# Mutating an antibody Fv against a PadR family regulator

The target was a PadR family transcriptional regulator from Halomicroarcula.

Target sequence (residues cited without a prefix): MTTWHECSGFQRDLLQAIAALTTRDEAPYGLGLKTYLEDHYDDPINHSRMYQNLDKLVEAGLITREPLNDRTNAYRLTEDGWSLLHRHVGDLTDIFHEGATNTRECNR

Starting Fv (heavy chain H: and light chain L:, each numbered sequentially): VH: EVQLVESGGGLVQPGGSLRLSCAASGFTLSDYVMDWVRQAPGKGLEWVADVGKGGTKMIYNQRFKGRFTLSVDRSKNTLYLQMNSLRAEDTAVYYCARAHRYDGEIEYWGQGTLVTVSS VL: DIQMTQSPSSLSASVGDRVTITCKASQDILGLLAWYQQKPGKAPKLLIYSVDELQTGVPSRFSGSGSGTDFTLTISSLQPEDFATYYCQQFGSSSVTFGQGTKVEIK

Predicted complex (target, then binder):
């Protein structure tokens, strides 16, 4: 099972982009993902690099392909992909609360 | 090197049949969407049909459905276009083409094979 | 089927001119559009894919733009080798369609 730390930074960005477009009811197809990421980052997204990493995420079972048409796919998070993102959010939330909780509990 | 070599064009009478071949090298044909596109003399490009990745799902321009049939021979890495009930307006250069693996734009074109339908 | 309308059908221009060709889709194609160049007696050649991405080896004087239904190919400074016919192509649906072409001729 692939963990968050086994994903590259770019793979993590792709997972988040797929989640964001899905939440907006927008199809997460290749150009849509590239556009989304370029709107949020200074650097251009290399087209081949993006697709190679989407392939790796499919192989890891974190996303699946859904036909947008016969020539182009949209990408969807699997149950494992959603769980990976939710766990990471939980981990970050715990870090923030540990700081506050640890400070209060250390006084005790 | 990616290469697409069309063959099988020629002169045929109206009502006749012709089978075009597209021999692919430098890649596995069934890993890509493969297209036939034609161009009548002095005219623009017209999409004829494609076969999807895996080599089994065929989609046809409705103008040609029922007269033109795709098939794939994986052992020869070759795409075929069977053309039946040919008409004068089918006179064109027929291009075999390979789409991009992910986006669907046509990336590589063959040099084409001429089909002339005339009495 | 998605109709693709190119404008103009032909144009005459001089070396060094800025040339603009437009392509209009009958419905939103999600940027699933490519531009091709074709010289007489030759197969078409991919210039631009995904609206604005240059194919390898295509000079930077070529650029693409647009969204939704309206797309533009621009040649910033026309060169002698750019006299050709240009086609847009959509693949936003299962049926592929091309624009009717724009012939760029020497003035």
């Amino acid at each position: 099972m692939t963990t968050w730390h086994e994903c590259s930074g770019f793979q993590r960005d792709l997972l988040q982009a797929i989640a964001a477009l899905t939440t907006r009811d927008e199809a997460p197809y290749g150009l849509g993902l590239k556009t989304y990421l370029e709107d949020h980052y200074d650097d251009p997204i290399n087209h081949s690099r993006m697709y190679q990493n989407l392939d790796k995420l499919v192989e890891a079972g974190l996303i699946t392909r859904e036909p947008l048409n016969d020539r182009t796919n949209a990408y969807r998070l699997t149950e494992d992909g959603w769980s990976l993102l939710h766990r990471h959010v939980g981990d970050l939330t715990d870090i923030f609360h540990e700081g506050a909780t640890n400070t209060r509990e250390c006084n005790r | 090197e990616v290469q697409l070599v069309e063959s099988g064009g020629g002169l045929v009478q109206p009502g006749g049949s012709l089978r075009l071949s597209c021999a692919a090298s430098g890649f596995t044909l069934s890993d890509y969407v493969m297209d036939w596109v034609r161009q009548a003399p002095g005219k623009g490009l017209e999409w004829v049909a494609d076969v999807g990745k895996g080599g089994t799902k065929m989609i046809y321009n409705q103008r040609f459905k029922g007269r033109f049939t795709l098939s794939v021979d994986r052992s020869k890495n070759t795409l075929y276009l069977q053309m039946n009930s040919l008409r004068a307006e089918d006179t064109a250069v027929y291009y075999c083409a390979r789409a991009h693996r992910y986006d669907g734009e046509i990336e590589y074109w063959g040099q084409g094979t001429l089909v002339t339908v005339s009495s | 089927d998605i109709q693709m309308t190119q404008s103009p059908s032909s144009l005459s221009a001089s070396v060094g001119d800025r040339v603009t060709i437009t392509c209009k889709a009958s419905q939103d194609i999600l940027g699933l559009l490519a531009w091709y160049q074709q010289k007489p007696g030759k197969a078409p050649k991919l210039l631009i894919y995904s609206v604005d991405e240059l194919q390898t080896g295509v000079p930077s004087r070529f650029s693409g733009s647009g969204s939704g239904t309206d797309f533009t190919l621009t040649i910033s400074s026309l060169q002698p080798e750019d006299f050709a016919t240009y086609y847009c192509q959509q693949f936003g649906s299962s049926s592929v369609t091309f624009g009717q072409g724009t012939k760029v001729e020497i003035k």

Every structure and every effect on binding described here came from computation, and none was measured.

## H:I59P, L:G31E, L:F91D and L:G92L

In the starting design, the first template, H:I59 rested against D70 and L:F91 made a backbone hydrogen bond to N69. L:G31 grazed L31, and L:G92 grazed N69. The mutant scored far below the template.

L:E31 bonded to Y29 and T35, and L:D91 and L:L92 to N69. However, H:P59 nearly lost D70, and the backbone bonds from H:D103 to T72 and L:L30 to Y29 disappeared. The new bonds apparently did not repay those losses.

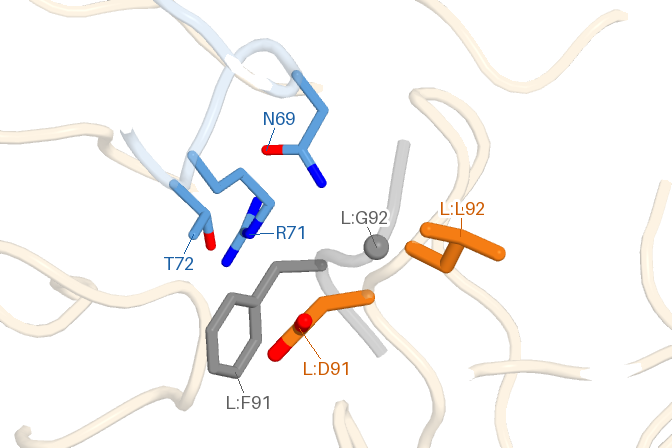
L:F91D and L:G92L near N69, R71 and T72, with old side chains gray, new ones orange and target residues blue. Here and below, any dashes link polar atoms that lie close in one sampled model; the text goes by what most predictions agree on, which may be fewer bonds.

## H:Y102H, H:G104S, L:L30H and L:S93F

H:Y102 lay against Y51 and hydrogen-bonded to D55, while H:G104 made a backbone bond to R71. L:L30 held Y29, and L:S93 brushed N69. The mutations were predicted to be very harmful.

No reliable complex emerged. Glycine fits tight spaces and unusual backbone angles, so serine may have disturbed CDR-H3, although any of the changes could have contributed.

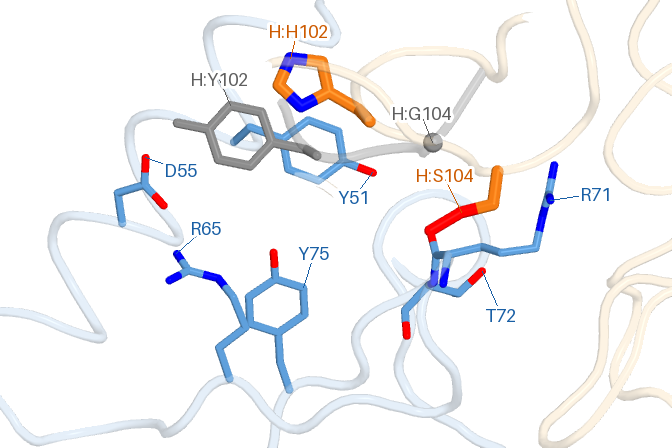
H:Y102H and H:G104S with Y51, D55 and R71.

## H:D103Y, L:L32S, L:E53L and L:G92I

H:D103 hydrogen-bonded to H47, Y51 and T72. L:L32 leaned on Y29, L:E53 formed a salt bridge with K34, and L:G92 skimmed N69. This mutant fell far below the template.

Its placement was uncertain. Tyrosine may have been too bulky at H:103, while serine offered Y29 much less nonpolar surface than leucine had.

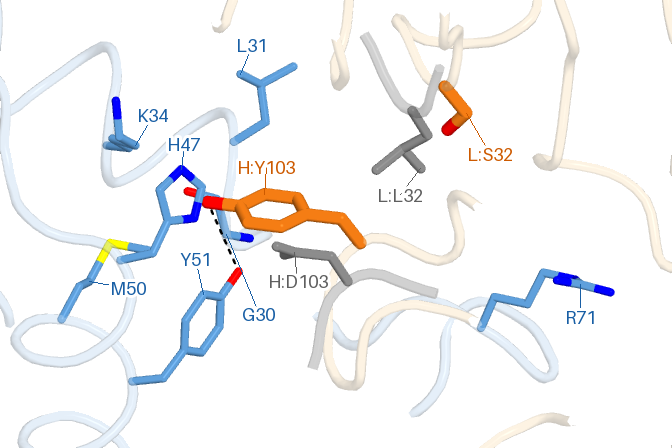
H:D103Y and L:L32S with L31, H47 and Y51.

## H:D35L, L:Y49S and L:S94N

H:D35 formed a salt bridge with R71, the framework residue L:Y49 packed against H47, and L:S94 lightly touched D70. The predicted effect was strongly harmful.

L:N94 gained hydrogen bonds to D70 and R71, but H:L35 scarcely reached R71 and L:S49 had no lasting contact. H:D103 also lost its bond to H47 and its packing on Y51. Removing a countercharge for R71 and the ring beside H47 probably outweighed the gains.

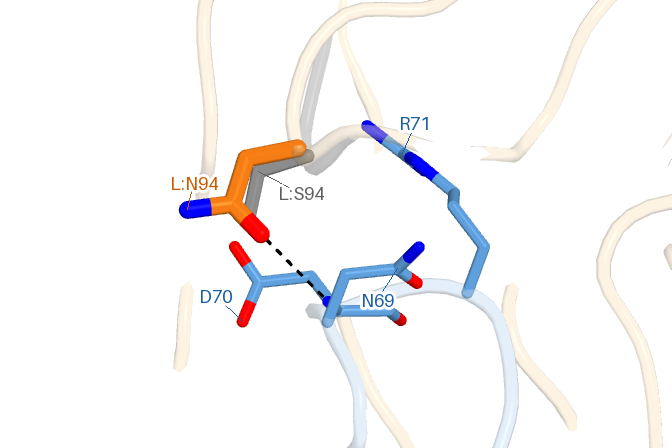
L:S94N beside N69, D70 and R71.

## H:D50S, L:G31D, L:S93G and L:S94R

H:D50 also paired its charge with R71, whereas L:G31, L:S93 and L:S94 only grazed L31, N69 and D70, respectively. The mutant scored below the template.

H:S50 replaced the salt bridge with a hydrogen bond, and the new light-chain residues stayed peripheral. L:L30 stopped packing on Y29, though packing appeared elsewhere at H47 and L31. These mixed changes did not single out a cause.

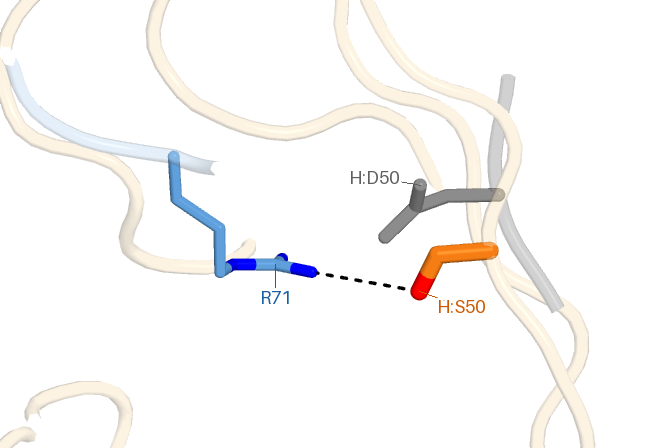
H:D50S next to R71.

## H:V33D, H:I59R, L:S50V and L:S93H

H:V33 packed against R71, H:I59 against D70 and L:S50 against L31, while L:S93 hardly met N69. Together, the mutations were predicted to be harmful.

H:R59 formed a salt bridge with D70 but brought its positive charge close to R71. Packing on R71 by H:33 and L:V96 faded, and L:V50 left L31. Because D70 and R71 are neighbours of opposite charge, attracting one may have meant repelling the other.

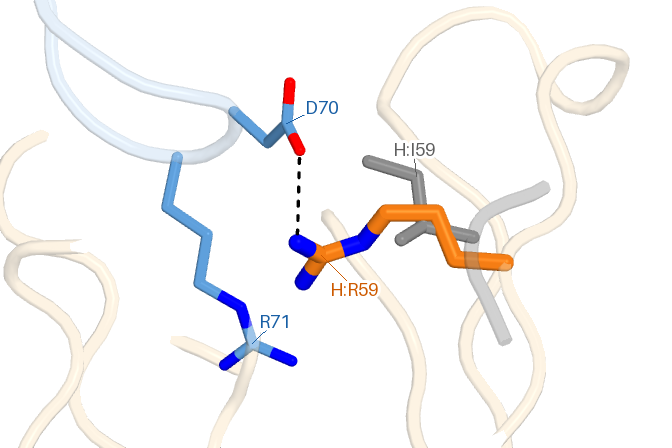
H:I59R with D70 and R71.

## H:A99Q, H:D103Q, L:L32V and L:S50V

H:A99 sat at the edge of R71, and H:D103 bonded to H47, Y51 and T72. L:L32 and L:S50 covered Y29 and L31. The result was far below the template.

The complex could not be modelled confidently. The longer glutamines may have crowded CDR-H3, or the branched valines may have fitted poorly.

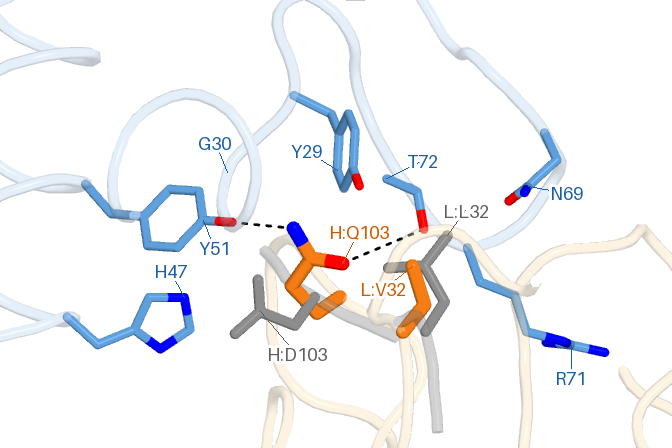
H:D103Q and L:L32V with Y29, H47, Y51 and T72.

## H:I59P, H:Y102N, L:Y49N and L:V96P

H:I59 contacted D70, H:Y102 engaged Y51 and D55, L:Y49 met H47, and L:V96 lay against R71. This set was predicted to be harmful.

H:N102 kept Y51 and made a backbone bond to T72, but lost D55. L:P96 still packed on R71, whereas H:P59 and L:N49 only brushed their partners. The asparagines were probably too short to replace the tyrosines fully.

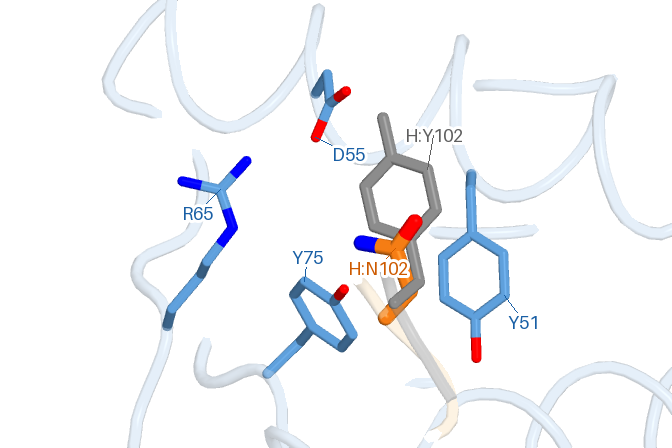
H:Y102N among Y51, D55, R65 and Y75.

## H:Y102W, H:G104D, L:L32R and L:E53Q

H:Y102 spanned Y51 and D55, H:G104 bonded to R71, L:L32 touched Y29, and L:E53 paired with K34. The mutant scored far below the template.

No dependable binding geometry was found. Enlarging both CDR-H3 residues may have caused crowding, but the light-chain charge changes could also have mattered.

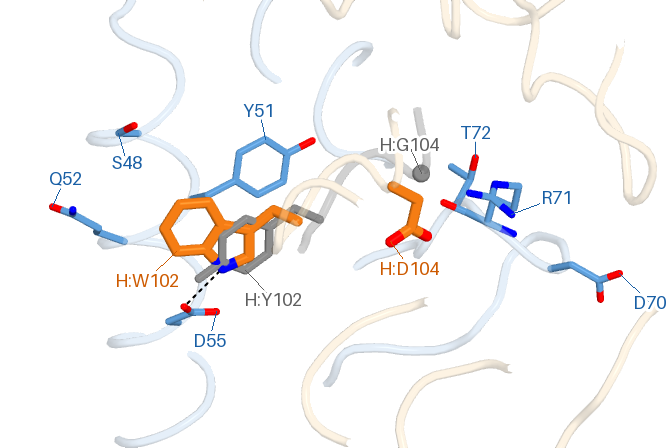
H:Y102W and H:G104D near Y51, D55 and R71.

## H:D103T, L:L30K and L:G92Y

H:D103 packed on Y51 and hydrogen-bonded to it, H47 and T72. L:L30 held Y29 through packing and a backbone bond, and L:G92 grazed N69. The mutant scored above the template and replaced it, carrying all three mutations forward.

H:T103 kept only the Y51 packing, so the aspartate's hydrogen bonds were apparently dispensable. L:K30 preserved the Y29 contacts, plausibly because lysine has a long nonpolar stem. L:Y92 added a backbone bond to N69, while L:V96 lost R71. No single mutation could be credited.

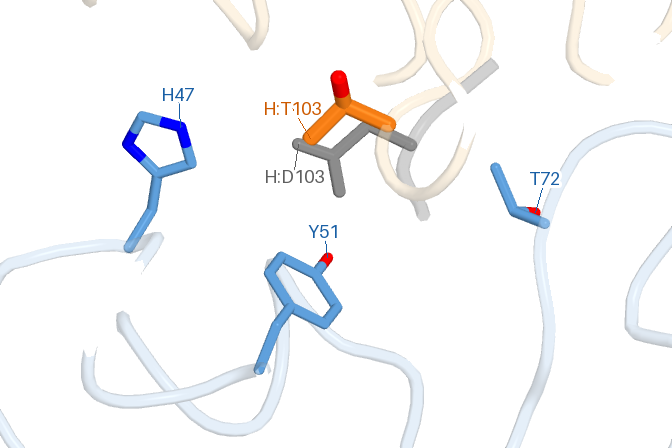
H:D103T with H47, Y51 and T72.

## H:Y102W, H:G104E, L:G31F and L:S50N

In the new template, H:Y102 still engaged Y51 and D55, and H:G104 still bonded to R71. L:S50 packed on L31, which L:G31 merely skimmed. The changes were predicted to be highly harmful.

The Fv had no well-defined position on the target. Added bulk in CDR-H3 or beside L31 was a possible cause.

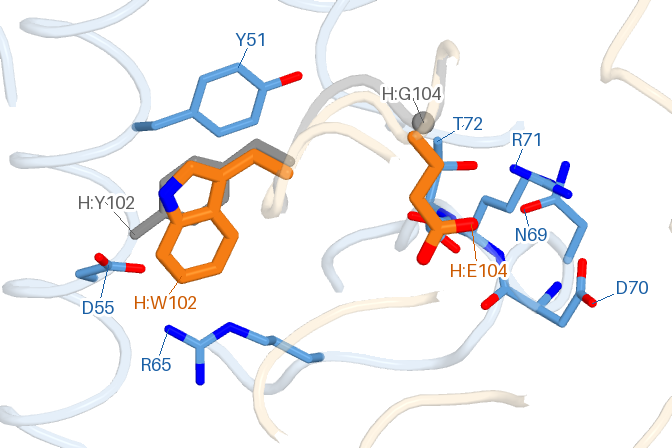
H:Y102W and H:G104E, laid onto the earlier design's pose, with Y51, D55 and R71.

## H:V33W, H:Y102L, H:G104E and L:K30P

H:V33 and H:G104 contacted R71, H:Y102 held Y51 and D55, and L:K30 held Y29. This mutant landed far below the template.

Its model was too uncertain to show contacts. Glutamate might seem a natural partner for R71, but there may have been no room for it, particularly with tryptophan at H:33.

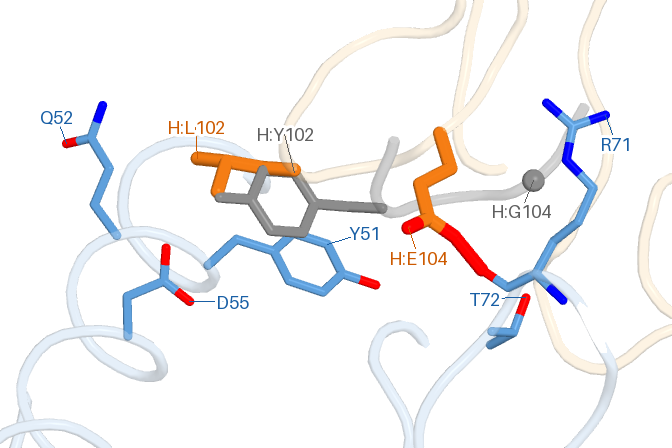
H:Y102L and H:G104E beside Y51, D55 and R71.

## H:D50Y, H:Y102R, H:G104Q and L:K30F

H:D50 bridged to R71 while sitting near the like-charged D70. H:Y102 touched Y51 and D55, H:G104 touched R71, and L:K30 touched Y29. The prediction was a large loss.

Again no trustworthy complex formed. That had happened with every replacement of H:G104, suggesting a need for glycine, although H:Y102 had always changed alongside it.

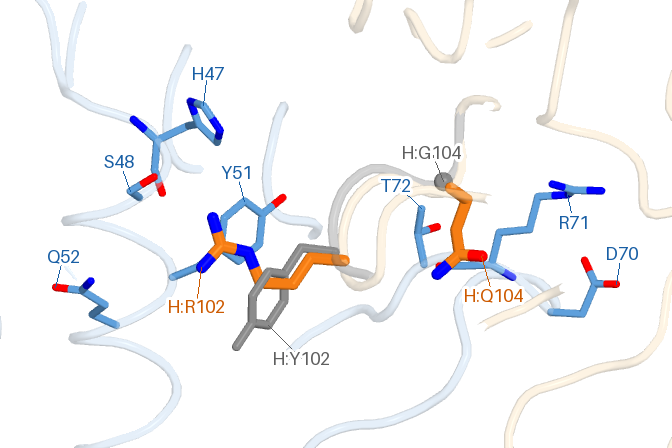
H:Y102R and H:G104Q, laid onto the earlier design's pose, with Y51, D70 and R71.

## H:G52S, L:Y49F, L:V51T and L:E53D

L:Y49 packed on H47 and L:E53 paired with K34, while H:G52 and L:V51 had no persistent target contact. The mutations were predicted to be helpful, and all four entered the template.

L:F49 kept the H47 packing, implying that the ring mattered more than the hydroxyl. L:D53 kept the salt bridge, and H:S52 and L:T51 remained unengaged. The contacts did not explain the gain.

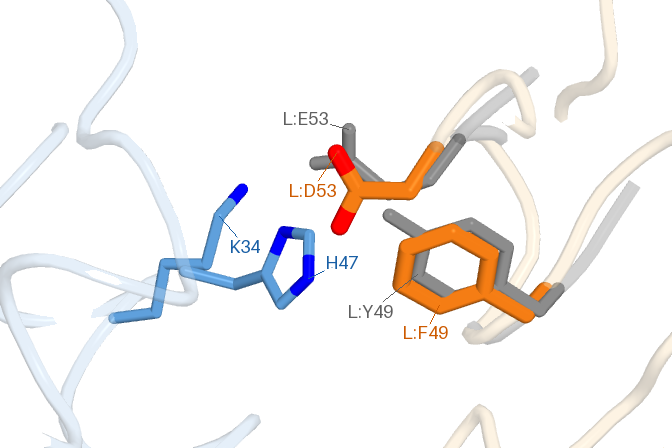
L:E53D and L:Y49F with K34 and H47.

## H:D50L, H:R101E, H:E105D and L:F91Y

H:D50 paired with R71 close to D70, H:R101 grazed R71, and H:E105 had no stable contact. L:F91 packed on R71 and made a backbone bond to N69. Scoring above the template, this mutant took its place.

H:L50 and H:E101 only brushed R71, H:D105 stayed unengaged, and L:Y91 kept just the N69 bond. H:V33 lost its packing on R71 and H:G104 its bond, but D70 gained a salt bridge from H:K57 and a hydrogen bond from L:S94. Removing an acid near D70 and a base near R71 may have eased repulsion enough to offset the losses.

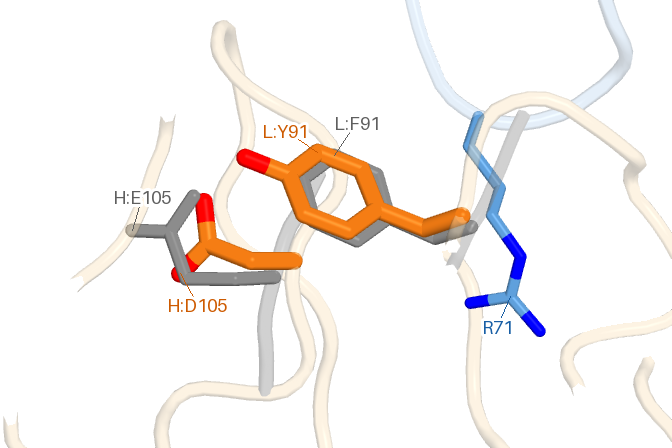
L:F91Y and H:E105D shown with R71.

## H:D35E, L:K30I, L:F49S and L:Y91N

H:D35 formed a salt bridge with R71, L:K30 held Y29, L:F49 covered H47, and L:Y91 bonded to N69. The set was predicted to be very harmful.

H:E35, L:I30 and L:N91 retained those contacts, but L:S49 let go of H47. H:T103 also lost Y51 and L:L32 lost L31, despite gains elsewhere at R71 and H47. The missing ring was a likely contributor, though it was not tested alone.

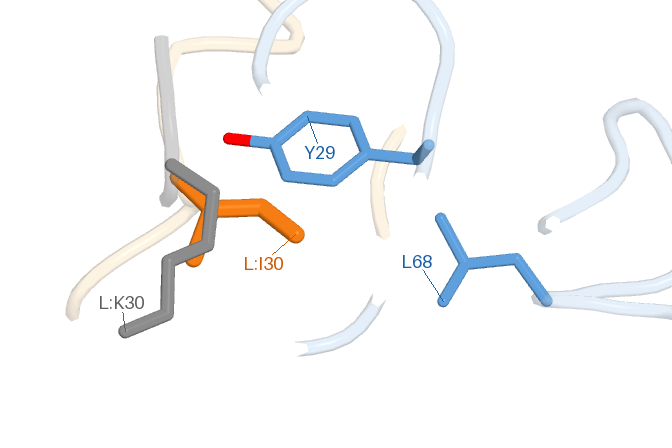
L:K30I beside Y29 and L68.

## L:F49S, L:S50G and L:D53G

L:F49 packed on H47 and L:S50 on L31, while L:D53 by now only grazed K34 and H47. The mutant scored far below the template.

L:G53 made a backbone bond to H47, but L:S49 and L:G50 hardly reached the target. H:Y102 traded Y51 for R65 and N73, and H:K57 and H:I59 stopped packing on D70. Trimming this light-chain patch may have let the whole interface shift.

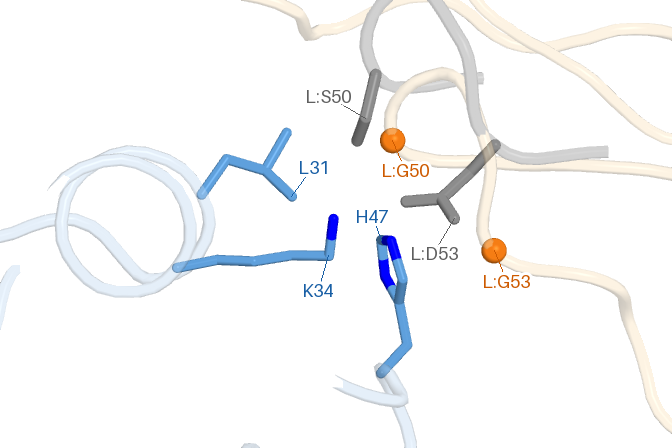
L:S50G and L:D53G with L31, K34 and H47.

## The final design and what the target favored

The best design was the template formed when H:D50L, H:R101E, H:E105D and L:F91Y were added. It also carried H:D103T, L:L30K, L:G92Y, H:G52S, L:Y49F, L:V51T and L:E53D. It scored far above the start, with a confidently predicted interface.

Final sequence: VH: EVQLVESGGGLVQPGGSLRLSCAASGFTLSDYVMDWVRQAPGKGLEWVALVSKGGTKMIYNQRFKGRFTLSVDRSKNTLYLQMNSLRAEDTAVYYCARAHEYTGDIEYWGQGTLVTVSS VL: DIQMTQSPSSLSASVGDRVTITCKASQDIKGLLAWYQQKPGKAPKLLIFSTDDLQTGVPSRFSGSGSGTDFTLTISSLQPEDFATYYCQQYYSSSVTFGQGTKVEIK

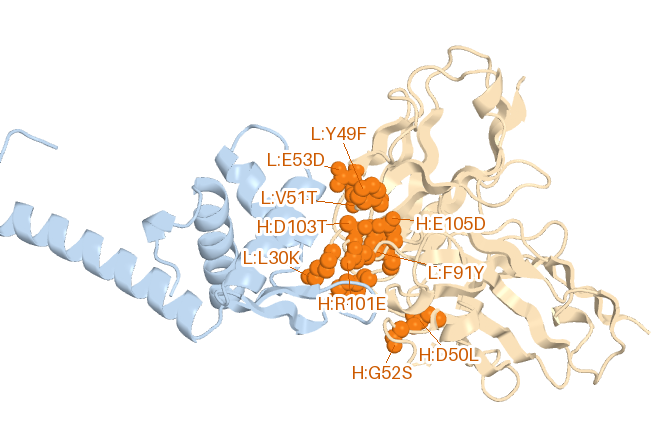
The final complex, with the target pale blue, the binder pale orange and side chains that differ from the start as orange spheres.

Because mutations always came in groups, preferences at single positions remained inferences. Around the target's N69 to T72 loop, the predictions favored carefully placed charges: an acid at H:35 for R71 and lysine at H:57 for D70, with neutral leucine accepted at H:50. H:I59 and L:V96 supplied nonpolar packing, L:Y91 and L:Y92 made backbone bonds to N69, and the small, polar L:S94 bonded to D70 and R71.

Against the helices, they favored tyrosine at H:102 for Y51 and D55, a compact residue such as threonine at H:103, and an aromatic ring at L:49 for H47. Y29 and L31 were served by the aliphatic surfaces of L:K30 and L:L32 and by the small L:S50.

The predictions disfavored combinations that replaced H:G104 along with H:Y102, enlarged H:103, put proline at H:59, or removed the H:35 acid, the L:32 leucine or the L:49 ring. New hydrogen bonds elsewhere did not rescue those mutants.